# Side-chain swaps in a minibinder against a NusB/RsmB/TIM44 domain protein

The target was a NusB/RsmB/TIM44 domain-containing protein from an Alphaproteobacteria bacterium, possibly a single domain of a longer chain. The binder was a 65-residue, three-helix miniprotein.

Target sequence: MSKGSQKARNTSARLVAAQCVYDMIITGHSAQEALEAYREHRMDKPLEGVEYVPADFTLLSKIVRGVAERRTDLVDMVQGALDKRTGQSEPEALLRAILLCGAYEMLAHLDTDAPLLIAEYKAVTEAFFDEAEAKLVHAVLDRLNKSLRG

Starting binder sequence: MSLEEILELAKKYAKKGDLKSLKNILKYLEKLIKEVKDEETIDKILYIFFFAADLYQYIVNKKNQ

This is the structural model for those sequences.
């Protein structure tokens, strides 16, 4: 019945938020379309012998809709933080999605500690990438923490 | 290998706790997403990609508890 603690559900929400934003970037789906696809097809599908934790849908929805609503501003903020790094081309779409979600929470979820957000989005990054990308996410979100939260 | 076969492999590796193989599946699917242009096919690959990522994170979280 229970699929995990609130902490685990929040961690899953951040992973799924990055996936939804990635879907929006590469396919052009709306936030609602991406969220509905998760809710209808993935959220409550346990596997025999393997259990997984469904995302906290409230947190998931806040992040995905928040990124969609503020997309231009968040893209500018992430790009500004990236421009301080030498020789960097634009990150691939999935890494951009992770950074947008992290930037949104840094900006809007002020009750959530910045070190927790950084750790959470590094963990999301590690599902898809290696150490270099996790270090990039850490550096970008730390820069946004200093500029947005002081 | 069909998308259905990839999904079953992801489930198999998740049951074994084989994070390395599961991550290799994730990297392969992301590369495939970049190469495919058909919208319906992209949607199918995305479903499997995201499902495998959910399995990956579950195992990581379980190992850290």
């Amino acid at each position: 019945m229970s699929k995990g603690s609130q902490k685990a559900r929040n961690t899953s929400a951040r992973l799924v938020a990055a996936q939804c934003v990635y879907d929006m970037i590469i396919t052009g789906h709306s936030a609602q379309e991406a969220l509905e696809a998760y809710r209808e097809h993935r959220m409550d599908k346990p596997l025999e012998g393997v259990e997984y934790v469904p995302a906290d849908f409230t947190l998931l929805s806040k992040i995905v809709r928040g990124v969609a609503e503020r997309r231009t501003d968040l893209v500018d903020m992430v790009q500004g933080a990236l421009d301080k790094r030498t020789g960097q081309s634009e990150p691939e779409a999935l890494l951009r999605a992770i950074l947008l979600c992290g930037a949104y929470e840094m900006l809007a979820h002020l009750d959530t500690d910045a070190p927790l957000l950084i750790a959470e989005y590094k963990a999301v990054t590690e599902a898809f990438f290696d150490e270099a990308e996790a270090k990039l996410v850490h550096a970008v979100l730390d820069r946004l923490n200093k500029s947005l939260r002081g | 290998m069909s998308l259905e076969e990839i999904l079953e492999l992801a489930k198999k590796y998740a049951k074994k706790g084989d994070l390395k193989s599961l991550k290799n599946i994730l990297k392969y699917l992301e590369k495939l997403i970049k190469e495919v242009k058909d919208e319906e096919t992209i949607d199918k690959i995305l479903y499997i990609f995201f499902f495998a990522a959910d399995l990956y994170q579950y195992i990581v979280n379980k190992k850290n508890q």

The site on the target comprised a helical face bearing Leu15, Gln19, Tyr22, Asp23 and Ile26, flanked by two regions. One held His41, Arg42 and the loop from Leu47 to Val53; the other held Glu92, Leu94 and the stretch from Glu126 to Asp130. The binder's third helix supplied most of the starting contacts.

All structures and changes in binding described here were computed, not measured. Each variant was built on and compared with the template, the best design up to that point.

## 1. Phe50Tyr

This swap added a hydroxyl to a ring on the binder's third helix that lay against target Gln19, Tyr22, Asp23 and Arg42. In this binder, Phe50Tyr was predicted to reduce binding greatly, and it was discarded. The variant could not be placed reliably on the target, so the cause was unclear. The hydroxyl may have been hard to accommodate with the rest of the binder as it then stood.

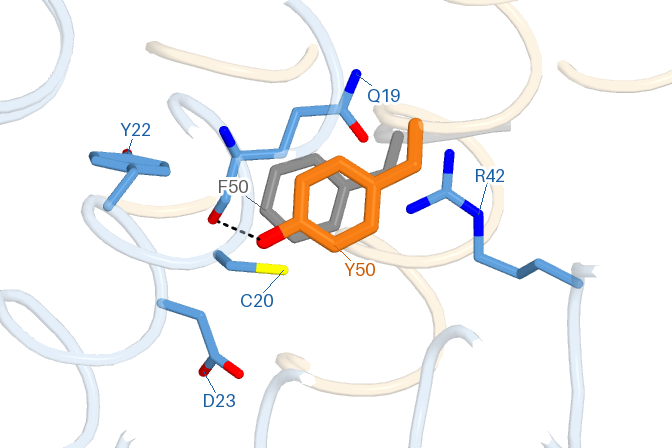
Phe50Tyr near target Gln19, Tyr22, Asp23 and Arg42, with the old side chain in gray, the new one in orange and target residues in blue. Here and below, any dashes link polar atoms that lie close in one sampled model; the text counts only contacts that most of the models share.

## 2. Gln57Arg

Binder Gln57, toward the end of the third helix, rested on target Leu15. The Gln57Arg variant probably bound less strongly, according to the model, and was not kept. Arginine retained Leu15 and reached target Thr11, but binder Lys15, Lys23 and Phe50 each lost a contact. The new charge found no acidic partner, which may have left nothing to offset those losses.

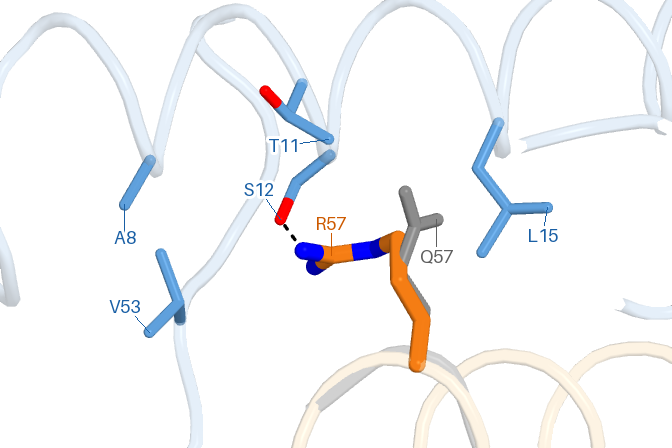
Gln57Arg beside target Thr11, Ser12 and Leu15.

## 3. Phe51Tyr and Asp54Ile

On the third helix, binder Phe51 touched target Leu47, while binder Asp54 hydrogen-bonded to target Gln19 and formed a salt bridge with Arg42. Our model estimated that the two swaps sharply diminished binding, and the template stood. No dependable complex emerged. Isoleucine could make neither polar interaction and tyrosine added a polar group at a hydrophobic contact, but the effects could not be separated.

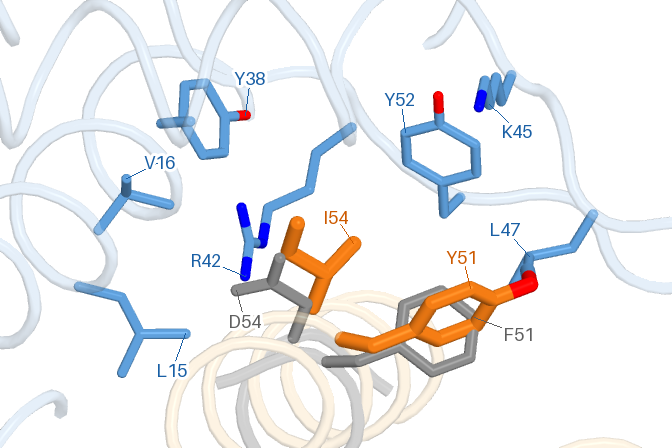
Asp54Ile and Phe51Tyr with target Tyr38, Arg42, Leu47 and Tyr52.

## 4. Lys23Ala, Glu39Asp and Phe51Val

Lys23, on the binder's second helix, hydrogen-bonded to the backbone of target Glu126 and Phe129, lay against Phe129 and paired with Asp130. Binder Glu39 only grazed target His29, and binder Phe51 contacted target Leu47. Together, these swaps were predicted to reduce binding, and none was retained. The binding mode was uncertain. Losing the lysine's polar network was a plausible cause, although the other two swaps may have contributed.

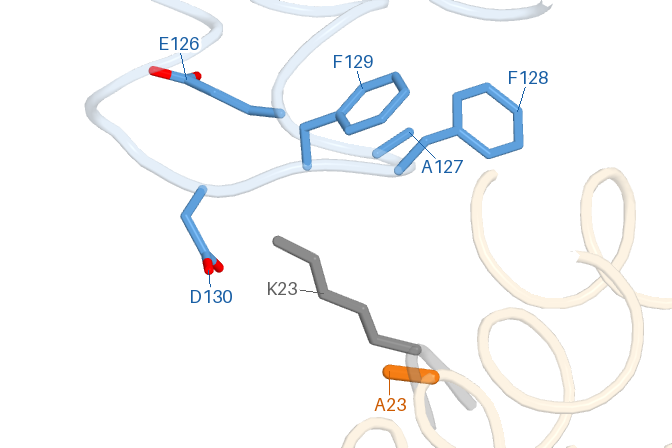
Lys23Ala next to the target stretch from Glu126 to Asp130.

## 5. Gln57Ala

This swap cut the binder glutamine that rested on target Leu15 down to a methyl group. The Gln57Ala variant was expected to bind less strongly and was dropped. Alanine scarcely reached Leu15, suggesting that this position needed enough length to cover some target surface.

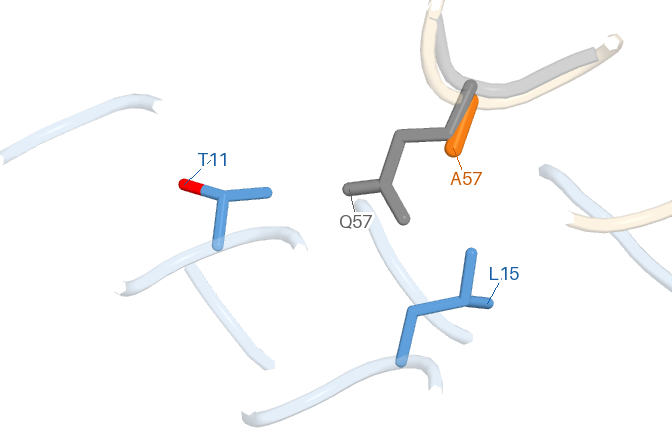
Gln57Ala opposite target Thr11 and Leu15.

## 6. Tyr56Arg

Binder Tyr56, on the third helix, leaned on target Ala127. Our model estimated that Tyr56Arg boosted binding, and this variant became the template. Arginine kept the Ala127 contact, while binder Lys23 gained one with Ala127 and binder Leu26 one with target Phe128. Binder Asp54 lost its hydrogen bond to target Gln19. The flexible side chain may have let the second helix settle closer, and its charge may have suited the acidic surroundings, although it formed no salt bridge.

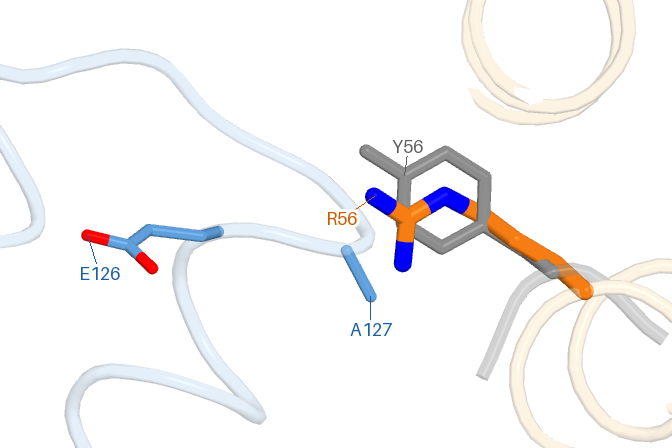
Tyr56Arg alongside target Glu126 and Ala127.

## 7. Leu7Tyr, Phe50Tyr and Asp54Glu

Leu7, on the binder's first helix, had no persistent target contact. Binder Phe50 lay against target Gln19, Tyr22, Asp23 and Arg42, and binder Asp54 paired with Arg42 and touched target Tyr52. In this binder, the three swaps lowered predicted binding and were rejected.

Tyr7 likewise stayed clear of the target. Tyr50 shifted toward target Val16, Cys20 and Tyr38 while keeping Gln19. Glu54 contacted Val16 and Tyr52 and hydrogen-bonded to Tyr38, but no longer paired with Arg42. That loss may have mattered, though no single swap could be blamed.

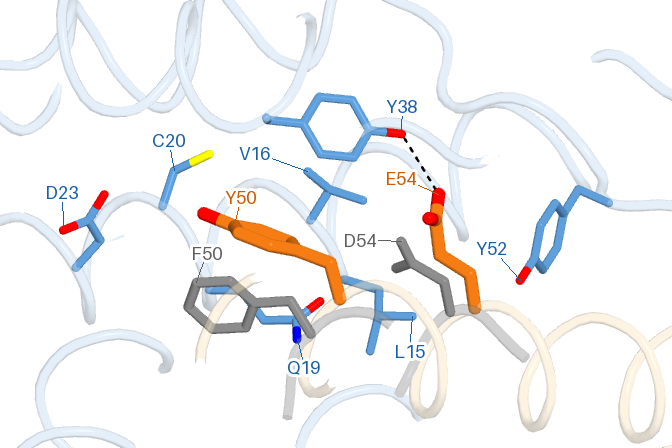
Phe50Tyr and Asp54Glu among target Val16, Gln19, Cys20, Tyr38 and Tyr52.

## 8. Leu46Met

Binder Leu46, on the third helix, sat against target Tyr22 and Ile26. The Leu46Met variant probably bound about as strongly in the model, so leucine stayed. Methionine kept Tyr22 and exchanged Ile26 for Asp23, and binder Ile33 gained a contact with Tyr22. The two similarly sized hydrophobic side chains apparently covered this patch equally well.

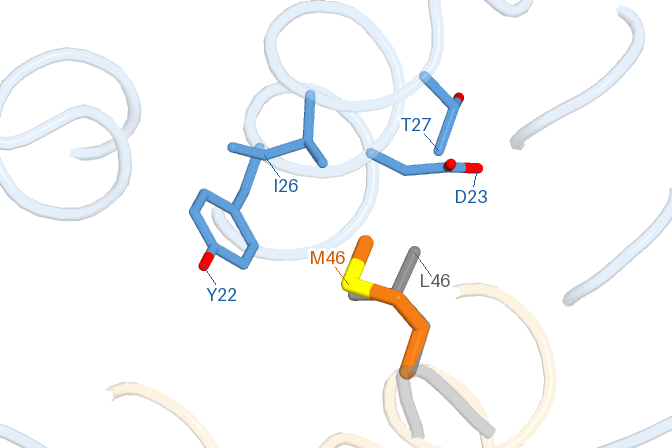
Leu46Met facing target Tyr22, Asp23 and Ile26.

## 9. Glu30Val, Ile45Leu and Phe50Tyr

Glu30, on the binder's second helix, touched target Leu94 but lay close to the like charge of target Glu92. Binder Ile45 made no lasting target contact, and binder Phe50 still met target Gln19, Tyr22, Asp23 and Arg42. Our model estimated that this combination boosted binding, and all three swaps entered the template.

Val30 only brushed target Tyr22, Glu92 and Leu94, Leu45 remained out of contact, and Tyr50 settled against target Gln19, Cys20 and Tyr38. Binder Ile33, Leu46 and Tyr47 gained contacts, while binder Lys34 lost its salt bridge to Glu92. Relief of charge repulsion was a plausible benefit, but no swap was isolated. Because Phe50Tyr had appeared in two variants predicted to be weaker, its effect seemed to depend on the accompanying residues.

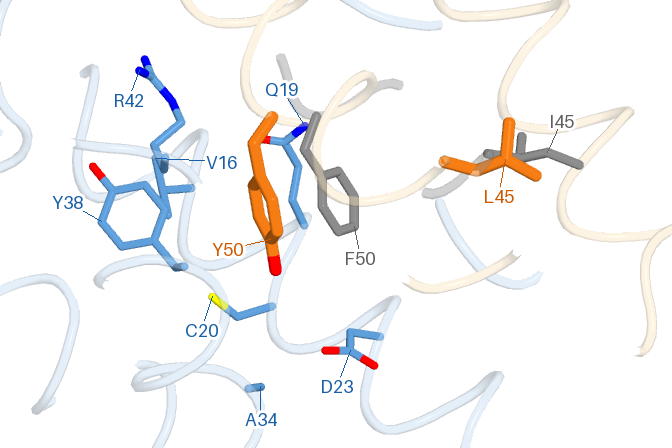
Phe50Tyr and Ile45Leu, shown with target Gln19, Cys20, Tyr38 and Arg42.

## 10. Tyr58Phe

Binder Tyr58, late in the third helix, lay on target loop residues Val50 and Glu51. In this binder, Tyr58Phe did not appreciably alter predicted binding and was not adopted. Phenylalanine preserved both contacts, implying that the ring did the packing and the hydroxyl added little.

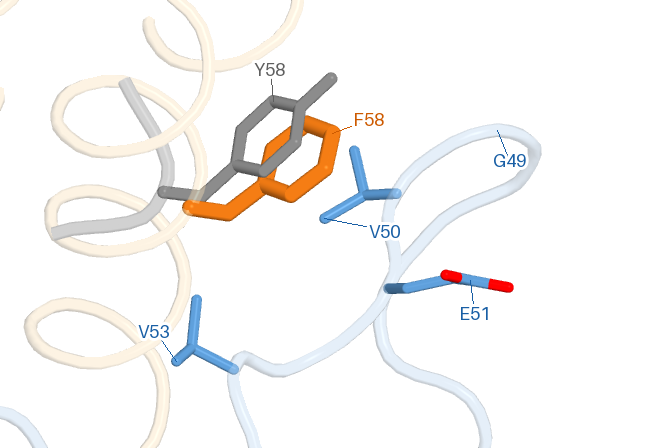
Tyr58Phe against the target loop at Val50 and Glu51.

## 11. Phe51Leu

In this template, binder Phe51 touched target Tyr52. The Phe51Leu variant was expected to bind about as strongly, and phenylalanine was retained. Leucine contacted target His41 instead, as did binder Tyr50. An aromatic ring thus seemed unnecessary at position 51 when another sizeable hydrophobic group took its place.

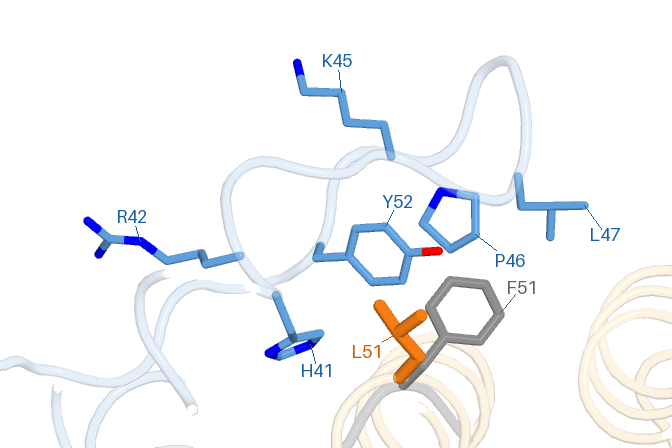
Phe51Leu near target His41, Leu47 and Tyr52.

## 12. Phe49Leu

Binder Phe49, in the middle of the third helix, contacted target Gln19, Tyr22, Leu94 and Phe128, and its backbone hydrogen-bonded to Gln19. Our model estimated that Phe49Leu boosted binding, and the swap was carried forward.

Leucine gave up Leu94 and that hydrogen bond but kept the other packing. The backbone of binder Tyr50 now bonded to Gln19, its side chain reached target His41, and binder Tyr47 hydrogen-bonded to target Asp44. A smaller residue between the target's aromatic rings may have let the helix seat more favorably.

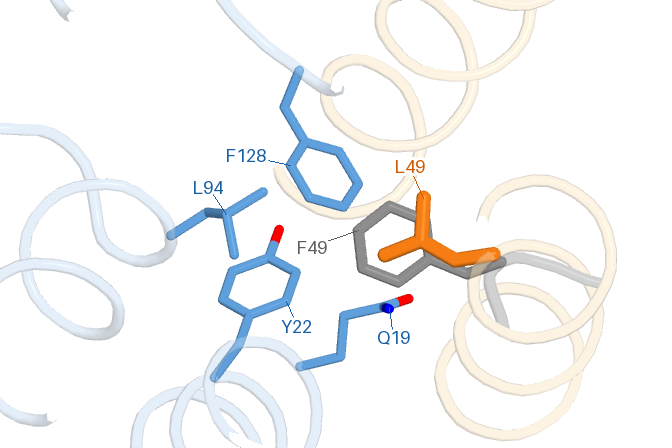
Phe49Leu surrounded by target Gln19, Tyr22, Leu94 and Phe128.

## 13. Asp54Met

Binder Asp54 now hydrogen-bonded to target His41 and paired with Arg42. In this binder, Asp54Met left predicted binding roughly unchanged, and aspartate stayed. Methionine instead lay against target Ser12 and Tyr52, while binder Tyr50 traded packing on target Gln19, Cys20 and His41 for Val16. New packing apparently offset the lost polar interactions, so the salt bridge did not seem indispensable.

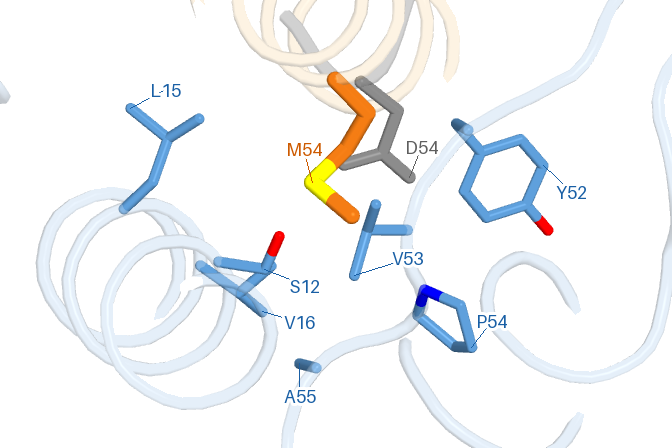
Asp54Met close to target Ser12, Val16 and Tyr52.

## 14. Lys11Ala and Gln57Trp

Lys11, on the binder's first helix, touched target Leu47, and binder Gln57 rested on target Leu15. The double variant probably bound about as strongly, by the model's estimate, and did not replace the template. Ala11 lost contact with the target. Trp57 left Leu15, spread over target Ala8, Thr11, Ser12 and Val53, and hydrogen-bonded to the Ala8 backbone. A gain at one position may have canceled a loss at the other, or both may have been neutral.

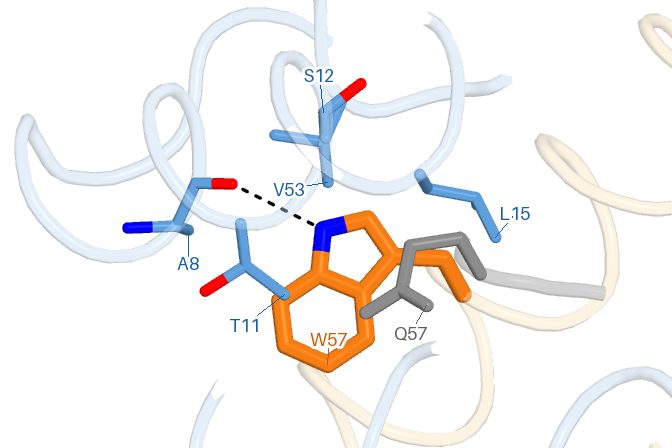
Gln57Trp with target Ala8, Thr11, Ser12, Leu15 and Val53.

## 15. Asp43Lys, Leu49Phe and Arg56Tyr

Binder Asp43, early in the third helix, lightly touched target Thr27 and His29. Binder Leu49 met target Gln19, Tyr22 and Phe128, and binder Arg56 met target Ala127. Our model estimated that the three swaps did not noticeably change binding, so the template was unaltered.

Lys43 made no stable contact, and the restored aromatics packed on the same partners as the residues they replaced. The backbone hydrogen bond to Gln19 moved back from binder position 50 to 49. The contacts did not explain why undoing two favorable swaps cost so little. Lys43 may have compensated, or those gains may have depended on context.

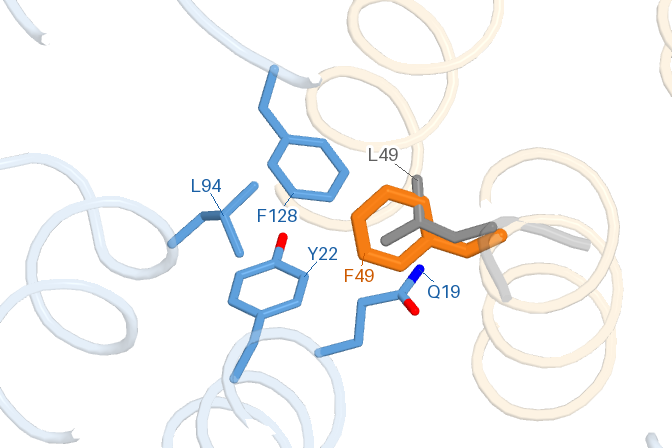
Leu49Phe amid target Gln19, Tyr22, Leu94 and Phe128.

## 16. Lys27His

Lys27, on the binder's second helix, formed a salt bridge with target Asp130. In this binder, Lys27His was predicted to reduce binding and was set aside. Histidine packed against target Phe128 and hydrogen-bonded to its backbone, but the salt bridge was gone, as was the bond from binder Tyr47 to target Asp44. A shorter, mostly neutral side chain was probably a poorer match for Asp130.

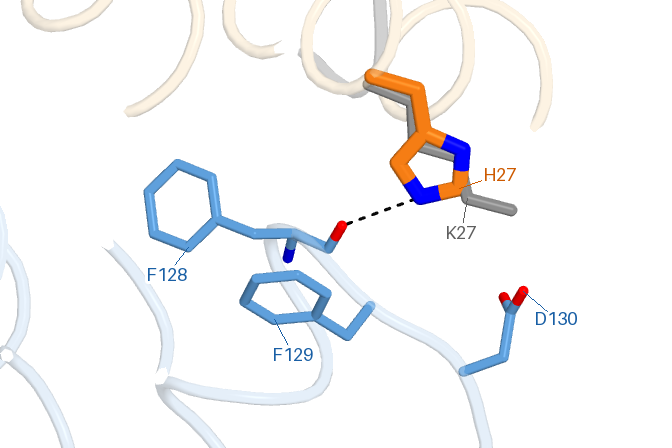
Lys27His by target Phe128, Phe129 and Asp130.

## 17. Lys34Asn and Leu55Ser

Binder Lys34, on the second helix, no longer held a steady target contact, and binder Leu55, on the third, only grazed target Val50. This variant was expected to bind more strongly, and both swaps were kept.

Asn34 hydrogen-bonded to target Tyr22 and Glu92, whereas Ser55 just skimmed target Val50 and Glu51. Binder Ala14 and Lys15 gained contacts with Val50, and binder Val30 with target Leu94, although binder Leu46, Tyr47 and Tyr58 each lost one. The short amide may have anchored the second helix while the smaller serine let the first approach the loop, but neither swap was tested alone.

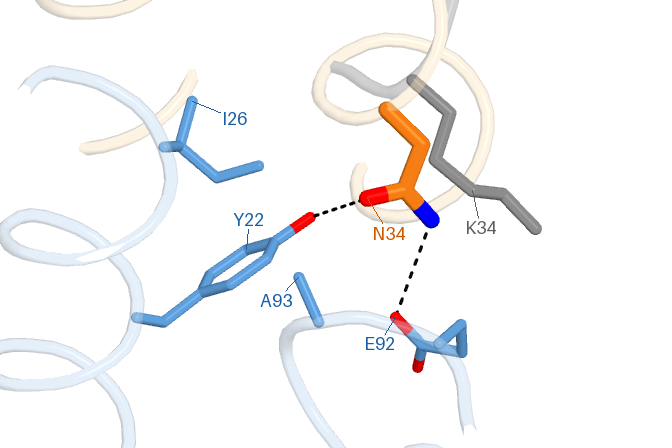
Lys34Asn in the vicinity of target Tyr22, Ile26, Glu92 and Ala93.

## The final design and the target's preferences

The best design overall was variant 17, which carried Glu30Val, Lys34Asn, Ile45Leu, Phe49Leu, Phe50Tyr, Leu55Ser and Tyr56Arg. Its interface was modelled with confidence, and it was predicted to bind far better than the starting binder.

Final binder sequence: MSLEEILELAKKYAKKGDLKSLKNILKYLVKLINEVKDEETIDKLLYILYFAADSRQYIVNKKNQ

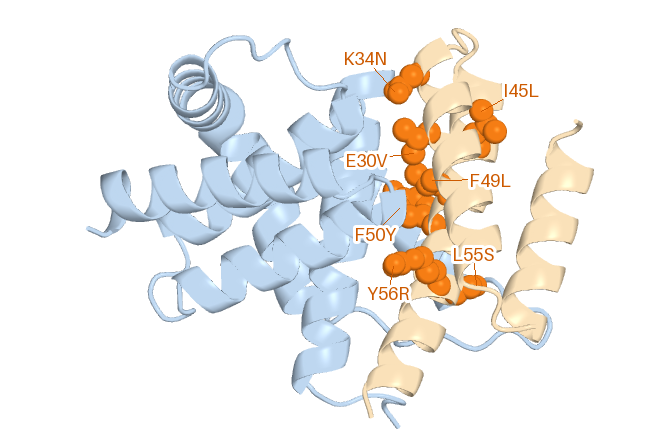
The final complex, with the target in pale blue, the binder in pale orange and side chains that differ from the start as orange spheres.

The predictions favored a largely hydrophobic third helix across target Gln19, Tyr22 and Phe128. Binder position 46 accepted leucine or methionine, and position 49 did best with leucine, though that advantage was not evident in every background. Position 50 held an aromatic ring throughout, with tyrosine succeeding only alongside the swaps at 30 and 45. Position 51 took phenylalanine or leucine, and position 58 either tyrosine or phenylalanine. Position 54 accommodated aspartate near target Arg42 or methionine packed against target Tyr52.

Around this core, the predictions favored complementing the target's acidic patches. Binder Lys23 and Lys27 paired with target Asp130, and arginine at binder position 56 suited the neighboring Ala127, at least when first introduced. Near target Glu92, the preferred designs had uncharged valine at binder position 30 and a hydrogen-bonding asparagine at 34, although both arrived with other swaps.

The predictions argued against replacing Lys27 with histidine, against arginine or alanine in place of Gln57 beside target Leu15, and against introducing Tyr50 alone into the starting binder. On weaker evidence from combined swaps, they also disfavored removing Lys23, placing isoleucine or glutamate at binder position 54, and leaving an acidic side chain next to target Glu92.